# Design review: a nanobody against nucleoside triphosphate pyrophosphatase

The target is a nucleoside triphosphate pyrophosphatase from Planctomycetota.

Target sequence: MRTLWLASSSPRRRLLMENSGFQPRCVSSDLDDDLLRINDENVLATCAARAWFKAESVHDQLLSRADSDTGDDPGILVAADTLCELDGSPVGKPATKNDAEFMIRSMIARAHRTVTGVAILDRSSMERSIWCDVARVELGALSEDALHAYLESGEWRGKSGGYNLGDRINAGWPVSCHGDPATVMGLPMKRLAPALKLFMKEGASS

Starting nanobody, numbered sequentially rather than by an antibody scheme: QVQLQESGGGLVQPGGSLRLSCAASGTTSKFFAMGWYRQAPGKERELVASIIAGIIINYAESVEGRFTISRDNVKNTLYLQMNSLKPEDTAMYYCRDWESKSWGQGTQVTVSS

Predicted structure:
Amino acid sequence: MRTLWLASSSPRRRLLMENSGFQPRCVSSDLDDDLLRINDENVLATCAARAWFKAESVHDQLLSRADSDTGDDPGILVAADTLCELDGSPVGKPATKNDAEFMIRSMIARAHRTVTGVAILDRSSMERSIWCDVARVELGALSEDALHAYLESGEWRGKSGGYNLGDRINAGWPVSCHGDPATVMGLPMKRLAPALKLFMKEGASS
Amino acid sequence: QVQLQESGGGLVQPGGSLRLSCAASGTTSKFFAMGWYRQAPGKERELVASIIAGIIINYAESVEGRFTISRDNVKNTLYLQMNSLKPEDTAMYYCRDWESKSWGQGTQVTVSS
């Protein structure tokens, strides 16, 4: 069985892989997210590029780490980057509770997108697969009580658009998703799982 | 500390149905990532069904089409509807909260003619 590396410290990305039958070894990227700004640029291309740079960074880290020695097969590495997009632009993080309220109210009854870029690297052959998956998301009407309780909870802090979509879906918010809901959670498992099985199987045959 | 309690197990004839429930007590569970497992005598515990965020669902091949996992957000309860039960479904059934790593005590399901 080839070693599978996940270039992420996200517990939810690990859970998504485990739920699909994979057992990844997780490694955080040293890459500073501020190095790649998105500023009226192609969001899909930027998201895919960020995923690749995370994969490249972790690959370099693994070359130098003593605990990463897997003998003759350095394995398969997966990295991802997830962005929320509204009207063609990435959604920023609120500075205040009022900003968070404004952002959330701006998304009610409107479609926005979750974009997850994926990079798969076969570390033995250096073959790579880089792509994006997009899920369209609509936030339906919220009661004023639900919105105010959320804002008072403080969970909006540090979150693009003022909320984490996975958490809000789980909490019963009226979120509808067209596409792979796993993309919203950080890994597009409907497309990733079959692709990853192919990478894991191909190495086993060599 | 999340405490999980399964219920709804019992003795049923082949082809019958049961509905298992898993309720949380103690610290409020968010039920973000939940699973049903089973363990037959002399075997390892195996994943039967899983649900993430109420919408990402997977089943073991042996139960697909017969079992349905669901969650009631109002009651904070996880369910496993088991239809067309077979003798090989006989096991102790457990629920698990993956984020807290908590297990329930288990509920016995016995399928016997």

All structures and effects described here are computed predictions, not experimental measurements.

## 1. Lys30→Asn + Trp98→Leu

This mutant comes out ahead in the prediction and becomes the running best. In CDR1, position 30 hydrogen-bonds to target Asn170 through its backbone, and asparagine preserves that bond. In CDR3, Trp98 rests against target Leu15 and Asn19, whereas leucine only grazes Leu15. The contacts do not explain the gain.

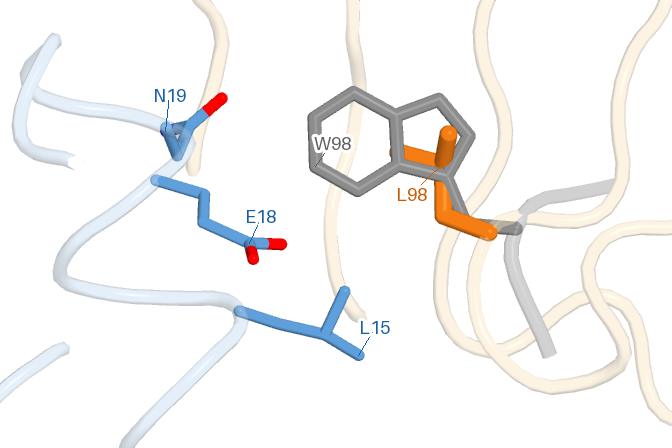
Trp98→Leu near target Leu15, Glu18 and Asn19, with the old side chain gray, the new one orange and target residues blue. Dashes in these pictures mark polar contacts in a single prediction; the text follows the consensus of the predictions, so the two can differ.

## 2. Ile52→Phe + Ala53→Asn

Predicted affinity falls sharply, and the running best stands. These CDR2 residues cover largely hydrophobic surface, Ile52 at target Leu15 and Asn19, and Ala53 at target Met185. The mutant cannot be placed reliably, so crowding or misplaced polarity is only a possible cause.

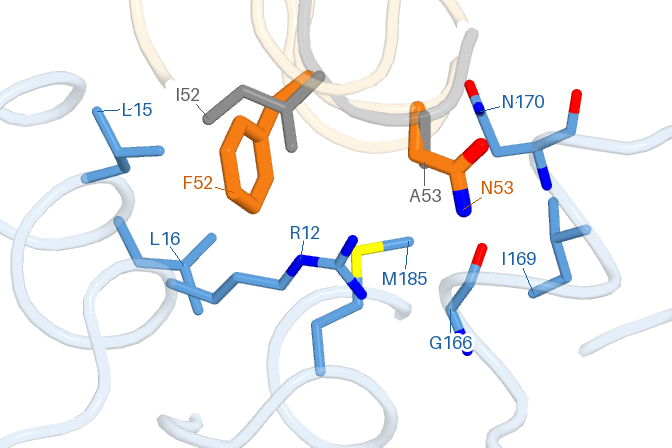
Ile52→Phe + Ala53→Asn laid onto the earlier pose, near target Leu15, Leu16, Asn170 and Met185.

## 3. Thr28→Asn + Ile55→Val

The pair is predicted to boost binding and is carried forward. Position 28 has no consistent target contact before or after. Val55, one carbon smaller than isoleucine, keeps target Ile169 and Pro181 but gives up Met185. Binder Lys101 also approaches the like-charged target Arg14. Neither shift readily accounts for the improvement.

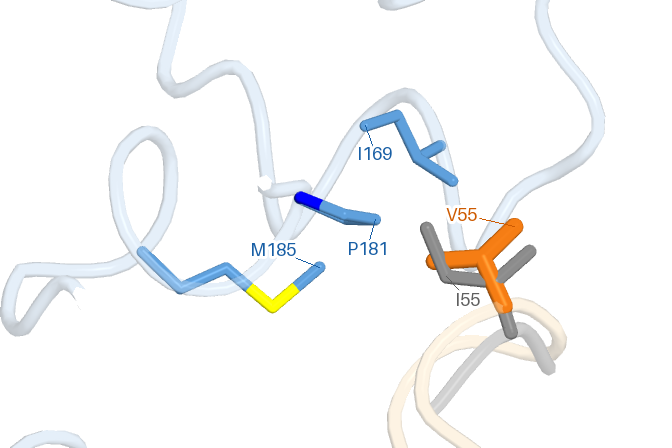
Ile55→Val beside target Ile169, Pro181 and Met185.

## 4. Ser50→Tyr + Ile52→Met

This mutant is inferior by the score and is dropped. Tyrosine replaces the hydrogen bond from Ser50 to target Asn19 with packing, while position 52 shifts from Asn19 to target Arg12 and Leu16. A salt bridge from binder Lys101 to target Glu18 also goes. Depriving the Asn19 amide of a polar partner may contribute.

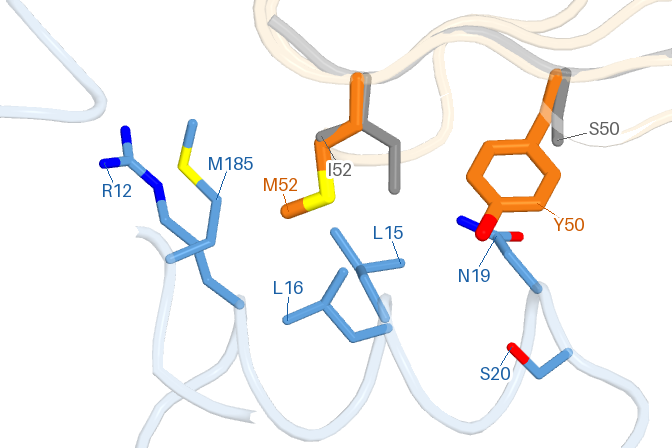
Ser50→Tyr + Ile52→Met with target Arg12, Leu15, Leu16 and Asn19.

## 5. Phe32→Gln + Ile52→Gln

The prediction puts this mutant far behind the running best. In CDR1, Phe32 lies against target Arg12, Gly166 and Asn170, but glutamine only brushes Asn170. Binder Asn30 and Arg71 also lose their hydrogen bonds to that residue. Gln52 reaches target Leu15, Leu16 and Asn19, and other contacts form at Asn19, apparently without offsetting the losses around Asn170.

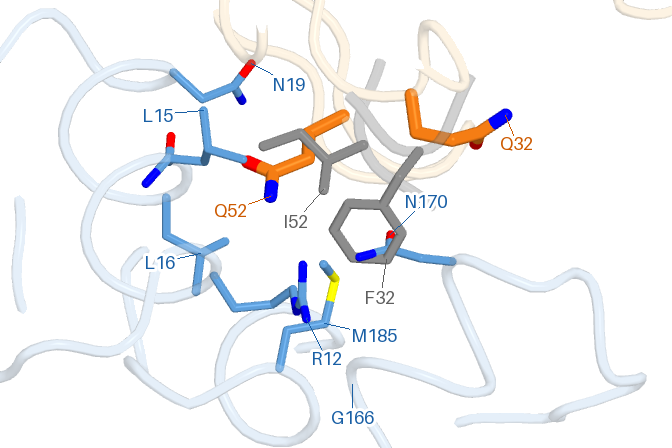
Phe32→Gln + Ile52→Gln among target Arg12, Leu15, Asn19 and Asn170.

## 6. Val55→His

Histidine is predicted to be harmful, so valine stays. Val55 sits against target Ile169 and Pro181, while His55 makes only glancing contact with Ile169, and binder Lys101 loses its salt bridge. A polar ring probably fits this nonpolar patch less well than a compact aliphatic group.

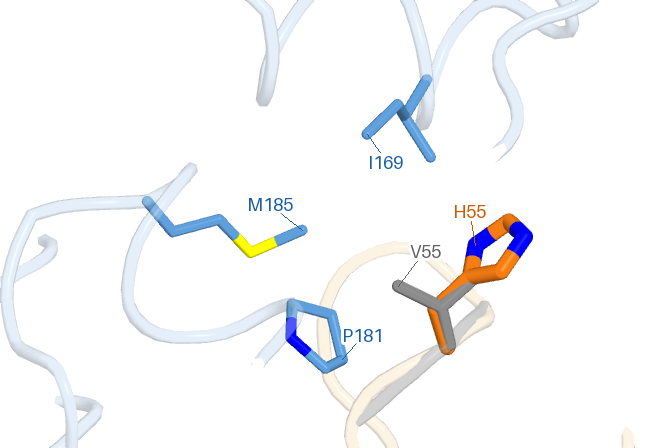
Val55→His next to target Ile169, Pro181 and Met185.

## 7. Phe32→Thr + Ile56→Leu

Together these changes are predicted to diminish binding greatly, and neither is kept. They remove the ring that meets target Arg12, Gly166 and Asn170, and alter the branching of the CDR2 side chain covering target Pro181, Ala182 and Met185. No dependable pose emerges, and either change could be responsible.

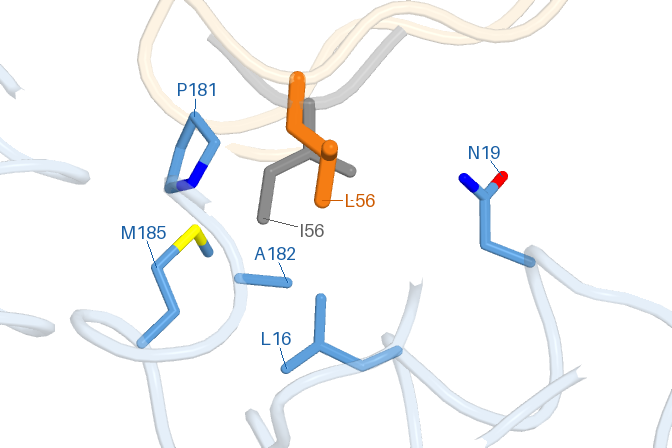
Ile56→Leu near target Pro181, Ala182 and Met185.

## 8. Phe32→Met

Predicted affinity falls, and phenylalanine remains. Methionine still meets target Arg12 and Asn170, exchanging Gly166 for Asp167. However, binder Arg71 loses its bond to the Asn170 backbone, and binder Glu99 and Lys101 lose their salt bridges to target Arg12 and Glu18. This isolated change suggests that a flexible hydrophobic chain cannot fully replace a flat ring.

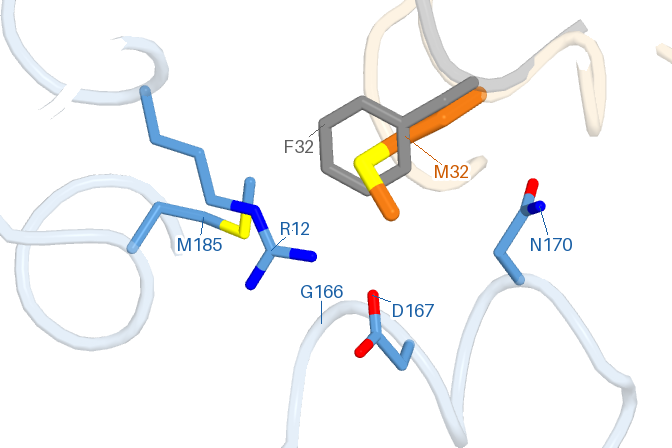
Phe32→Met with target Arg12, Gly166, Asp167 and Asn170.

## 9. Phe31→Leu

The change is predicted to be harmless but brings no advantage, so it is not adopted. Both side chains merely skim target Asn170, which may explain the tolerance. Binder Asn73 gains a bond to the Asn170 backbone and Leu98 settles against target Leu15, with no evident net benefit.

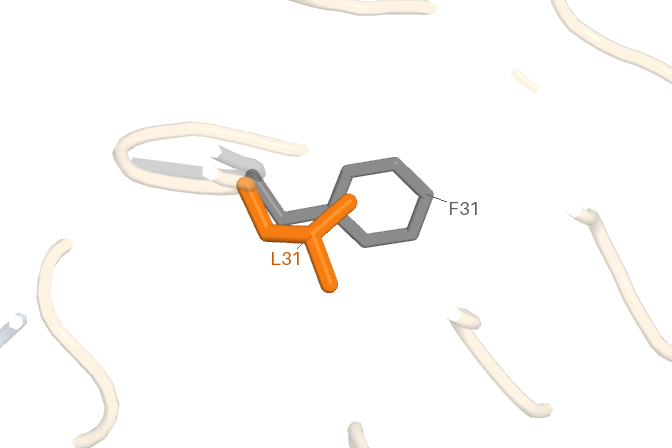
Phe31→Leu, with no target residue close enough to draw.

## 10. Val55→Leu + Ile56→Thr

By the score this mutant is far inferior, and it is set aside. Leu55 keeps target Pro181 but loses Ile169. Thr56 trades packing against target Pro181, Ala182 and Met185 for faint contact with Asn19 and Met185. Binder Arg71 loses its bond to the target backbone, and Lys101 its salt bridge. Reduced hydrophobic coverage is a plausible cause.

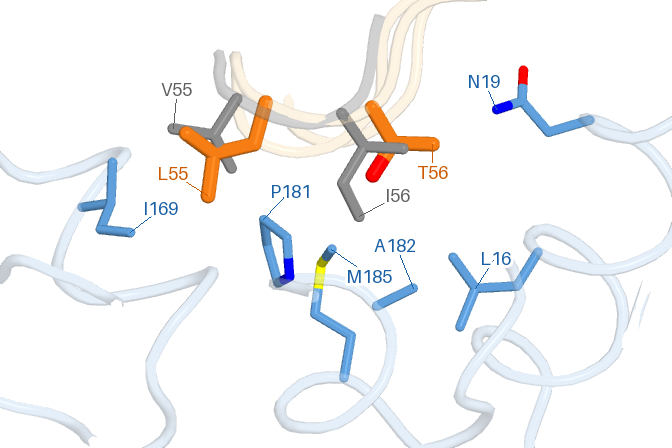
Val55→Leu + Ile56→Thr beside target Ile169, Pro181, Ala182 and Met185.

## 11. Ile57→Pro

Predicted affinity rises, and proline joins the running best. Ile57 has no stable target contact, and Pro57 hardly reaches target Asn19. Elsewhere, binder Ile52 gains target Leu16, the Ile56 backbone hydrogen-bonds to target Asn19, and framework Asn73 bonds to the backbone of target Ile169. Proline may act indirectly by restricting CDR2 to a suitable shape. The gain comes despite the loss of the salt bridges from binder Glu99 and Lys101, although Lys101 also leaves the like-charged target Arg14.

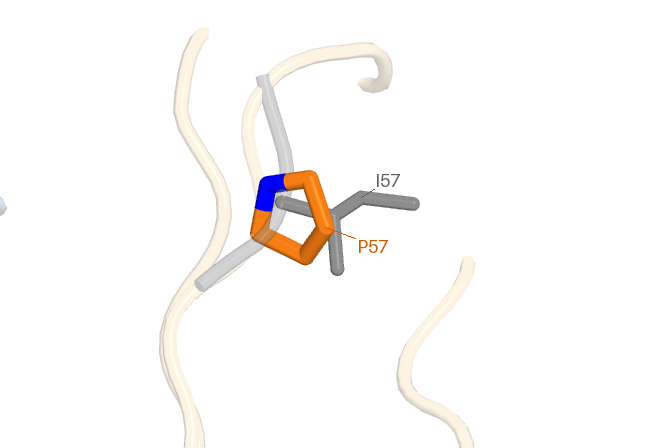
Ile57→Pro, with no target residue near enough to show.

## 12. Ser29→Phe

This mutant comes out far behind in the prediction, and serine stays. Ser29 has no persistent target contact, yet its replacement leaves no reliable pose. The contacts offer no explanation, though a bulky ring might disturb the shape of CDR1.

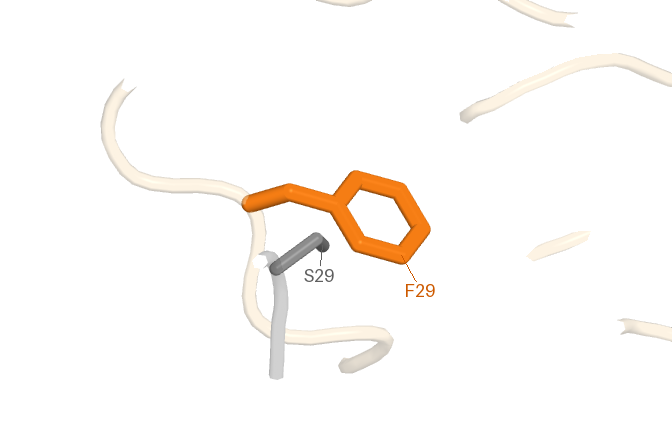
Ser29→Phe, with no target residue within drawing range.

## 13. Ile51→Gln + Ala53→Asn

The pair is predicted to be very harmful and is discarded. In the running best, Ile51 just reaches target Asn19 and Ala53 rests on target Met185. The mutant's placement is uncertain. Ala53→Asn also appears in mutant 2, suggesting little room for a larger polar residue, but it is never tested alone.

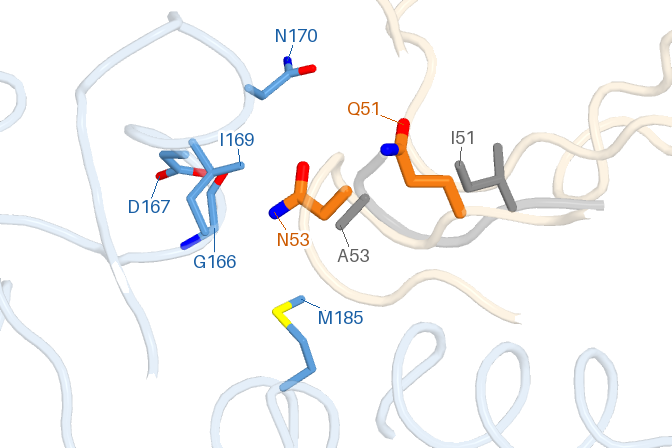
Ile51→Gln + Ala53→Asn near target Ile169, Asn170 and Met185.

## 14. Phe32→Trp

Predicted affinity is essentially unchanged, and the running best keeps phenylalanine. Tryptophan preserves the contacts with target Arg12, Leu15, Asn170 and Met185 and adds Gly166, while binder Glu99 loses contact with Leu15. Set beside the methionine result, this points to a preference for an aromatic ring, with some latitude in size.

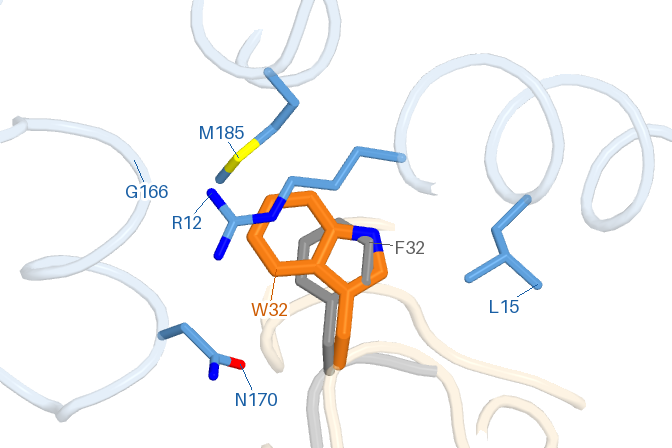
Phe32→Trp among target Arg12, Leu15, Gly166, Asn170 and Met185.

## 15. Phe32→Leu + Leu98→Phe

Predicted affinity falls steeply, leaving the running best in place. Phe32 spans target Arg12, Leu15, Asn170 and Met185, whereas Leu98 only grazes Leu15. The mutant has no trustworthy pose. Losing the ring at position 32 is a likely factor, though Phe98 may contribute.

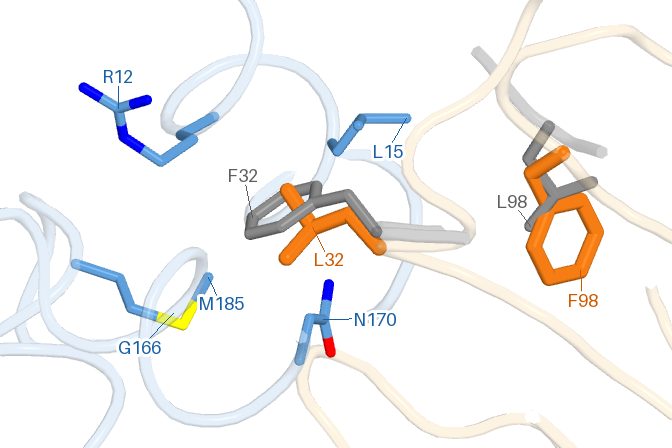
Phe32→Leu + Leu98→Phe with target Arg12, Leu15, Asn170 and Met185.

## 16. Ser50→His + Pro57→His

These changes are predicted to diminish binding severely and are not retained. His50 keeps the hydrogen bond to target Asn19, while His57 has no lasting target contact. Binder Phe32, Ala33 and Ile52 all lose target Leu15, and Lys101 again nears target Arg14. Added bulk at position 50, loss of the proline's constraint, or both may shift the interface.

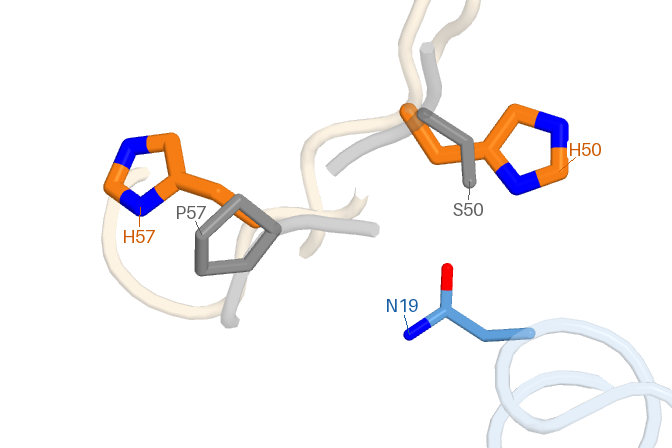
Ser50→His + Pro57→His beside target Asn19.

## The resulting design and what the target wants

Mutant 11 is the overall best, carrying Thr28→Asn + Lys30→Asn + Ile55→Val + Ile57→Pro + Trp98→Leu. It comes out far ahead of the start in the prediction, with moderate confidence in its modelled interface.

Final sequence: QVQLQESGGGLVQPGGSLRLSCAASGTNSNFFAMGWYRQAPGKERELVASIIAGVIPNYAESVEGRFTISRDNVKNTLYLQMNSLKPEDTAMYYCRDLESKSWGQGTQVTVSS

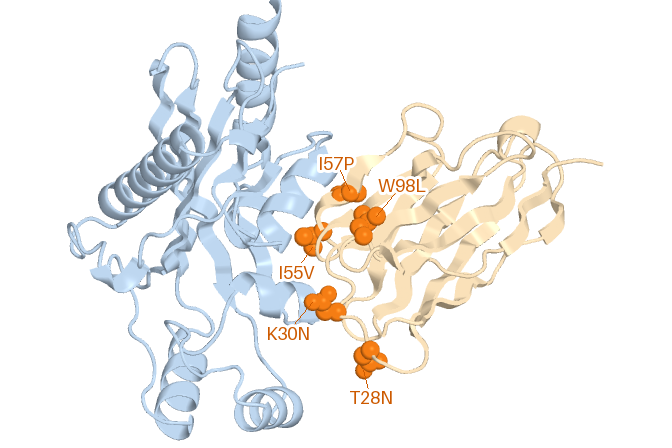
The whole final complex, with the target pale blue, the binder pale orange and side chains that differ from the start as orange spheres.

The predictions favor a hydrophobic center flanked by hydrogen bonds. Binder position 32 does best with phenylalanine or tryptophan, spanning target Arg12, Leu15, Asn170 and Met185. In CDR2, the favored set is aliphatic: Ile52 against the target helix bearing Leu15 and Leu16, a small Ala53 on Met185, Val55 on Ile169, and Ile56 on Pro181 and Ala182. Proline is favored at position 57, probably for loop shape.

Around that center, binder Ser50, Asn58 and the Ile56 backbone bond to target Asn19. Framework Arg71 and the Asn30 backbone bond to target Asn170, and Asn73 to the backbone of target Ile169. The CDR3 salt bridges appear dispensable, and binder position 31 tolerates leucine.

The predictions argue against a nonaromatic residue at binder position 32, histidine at 55 and phenylalanine at 29. Less firmly, because the evidence comes from paired changes, they also disfavor bulky rings at 50 and larger or more polar side chains at 52, 53 and 56.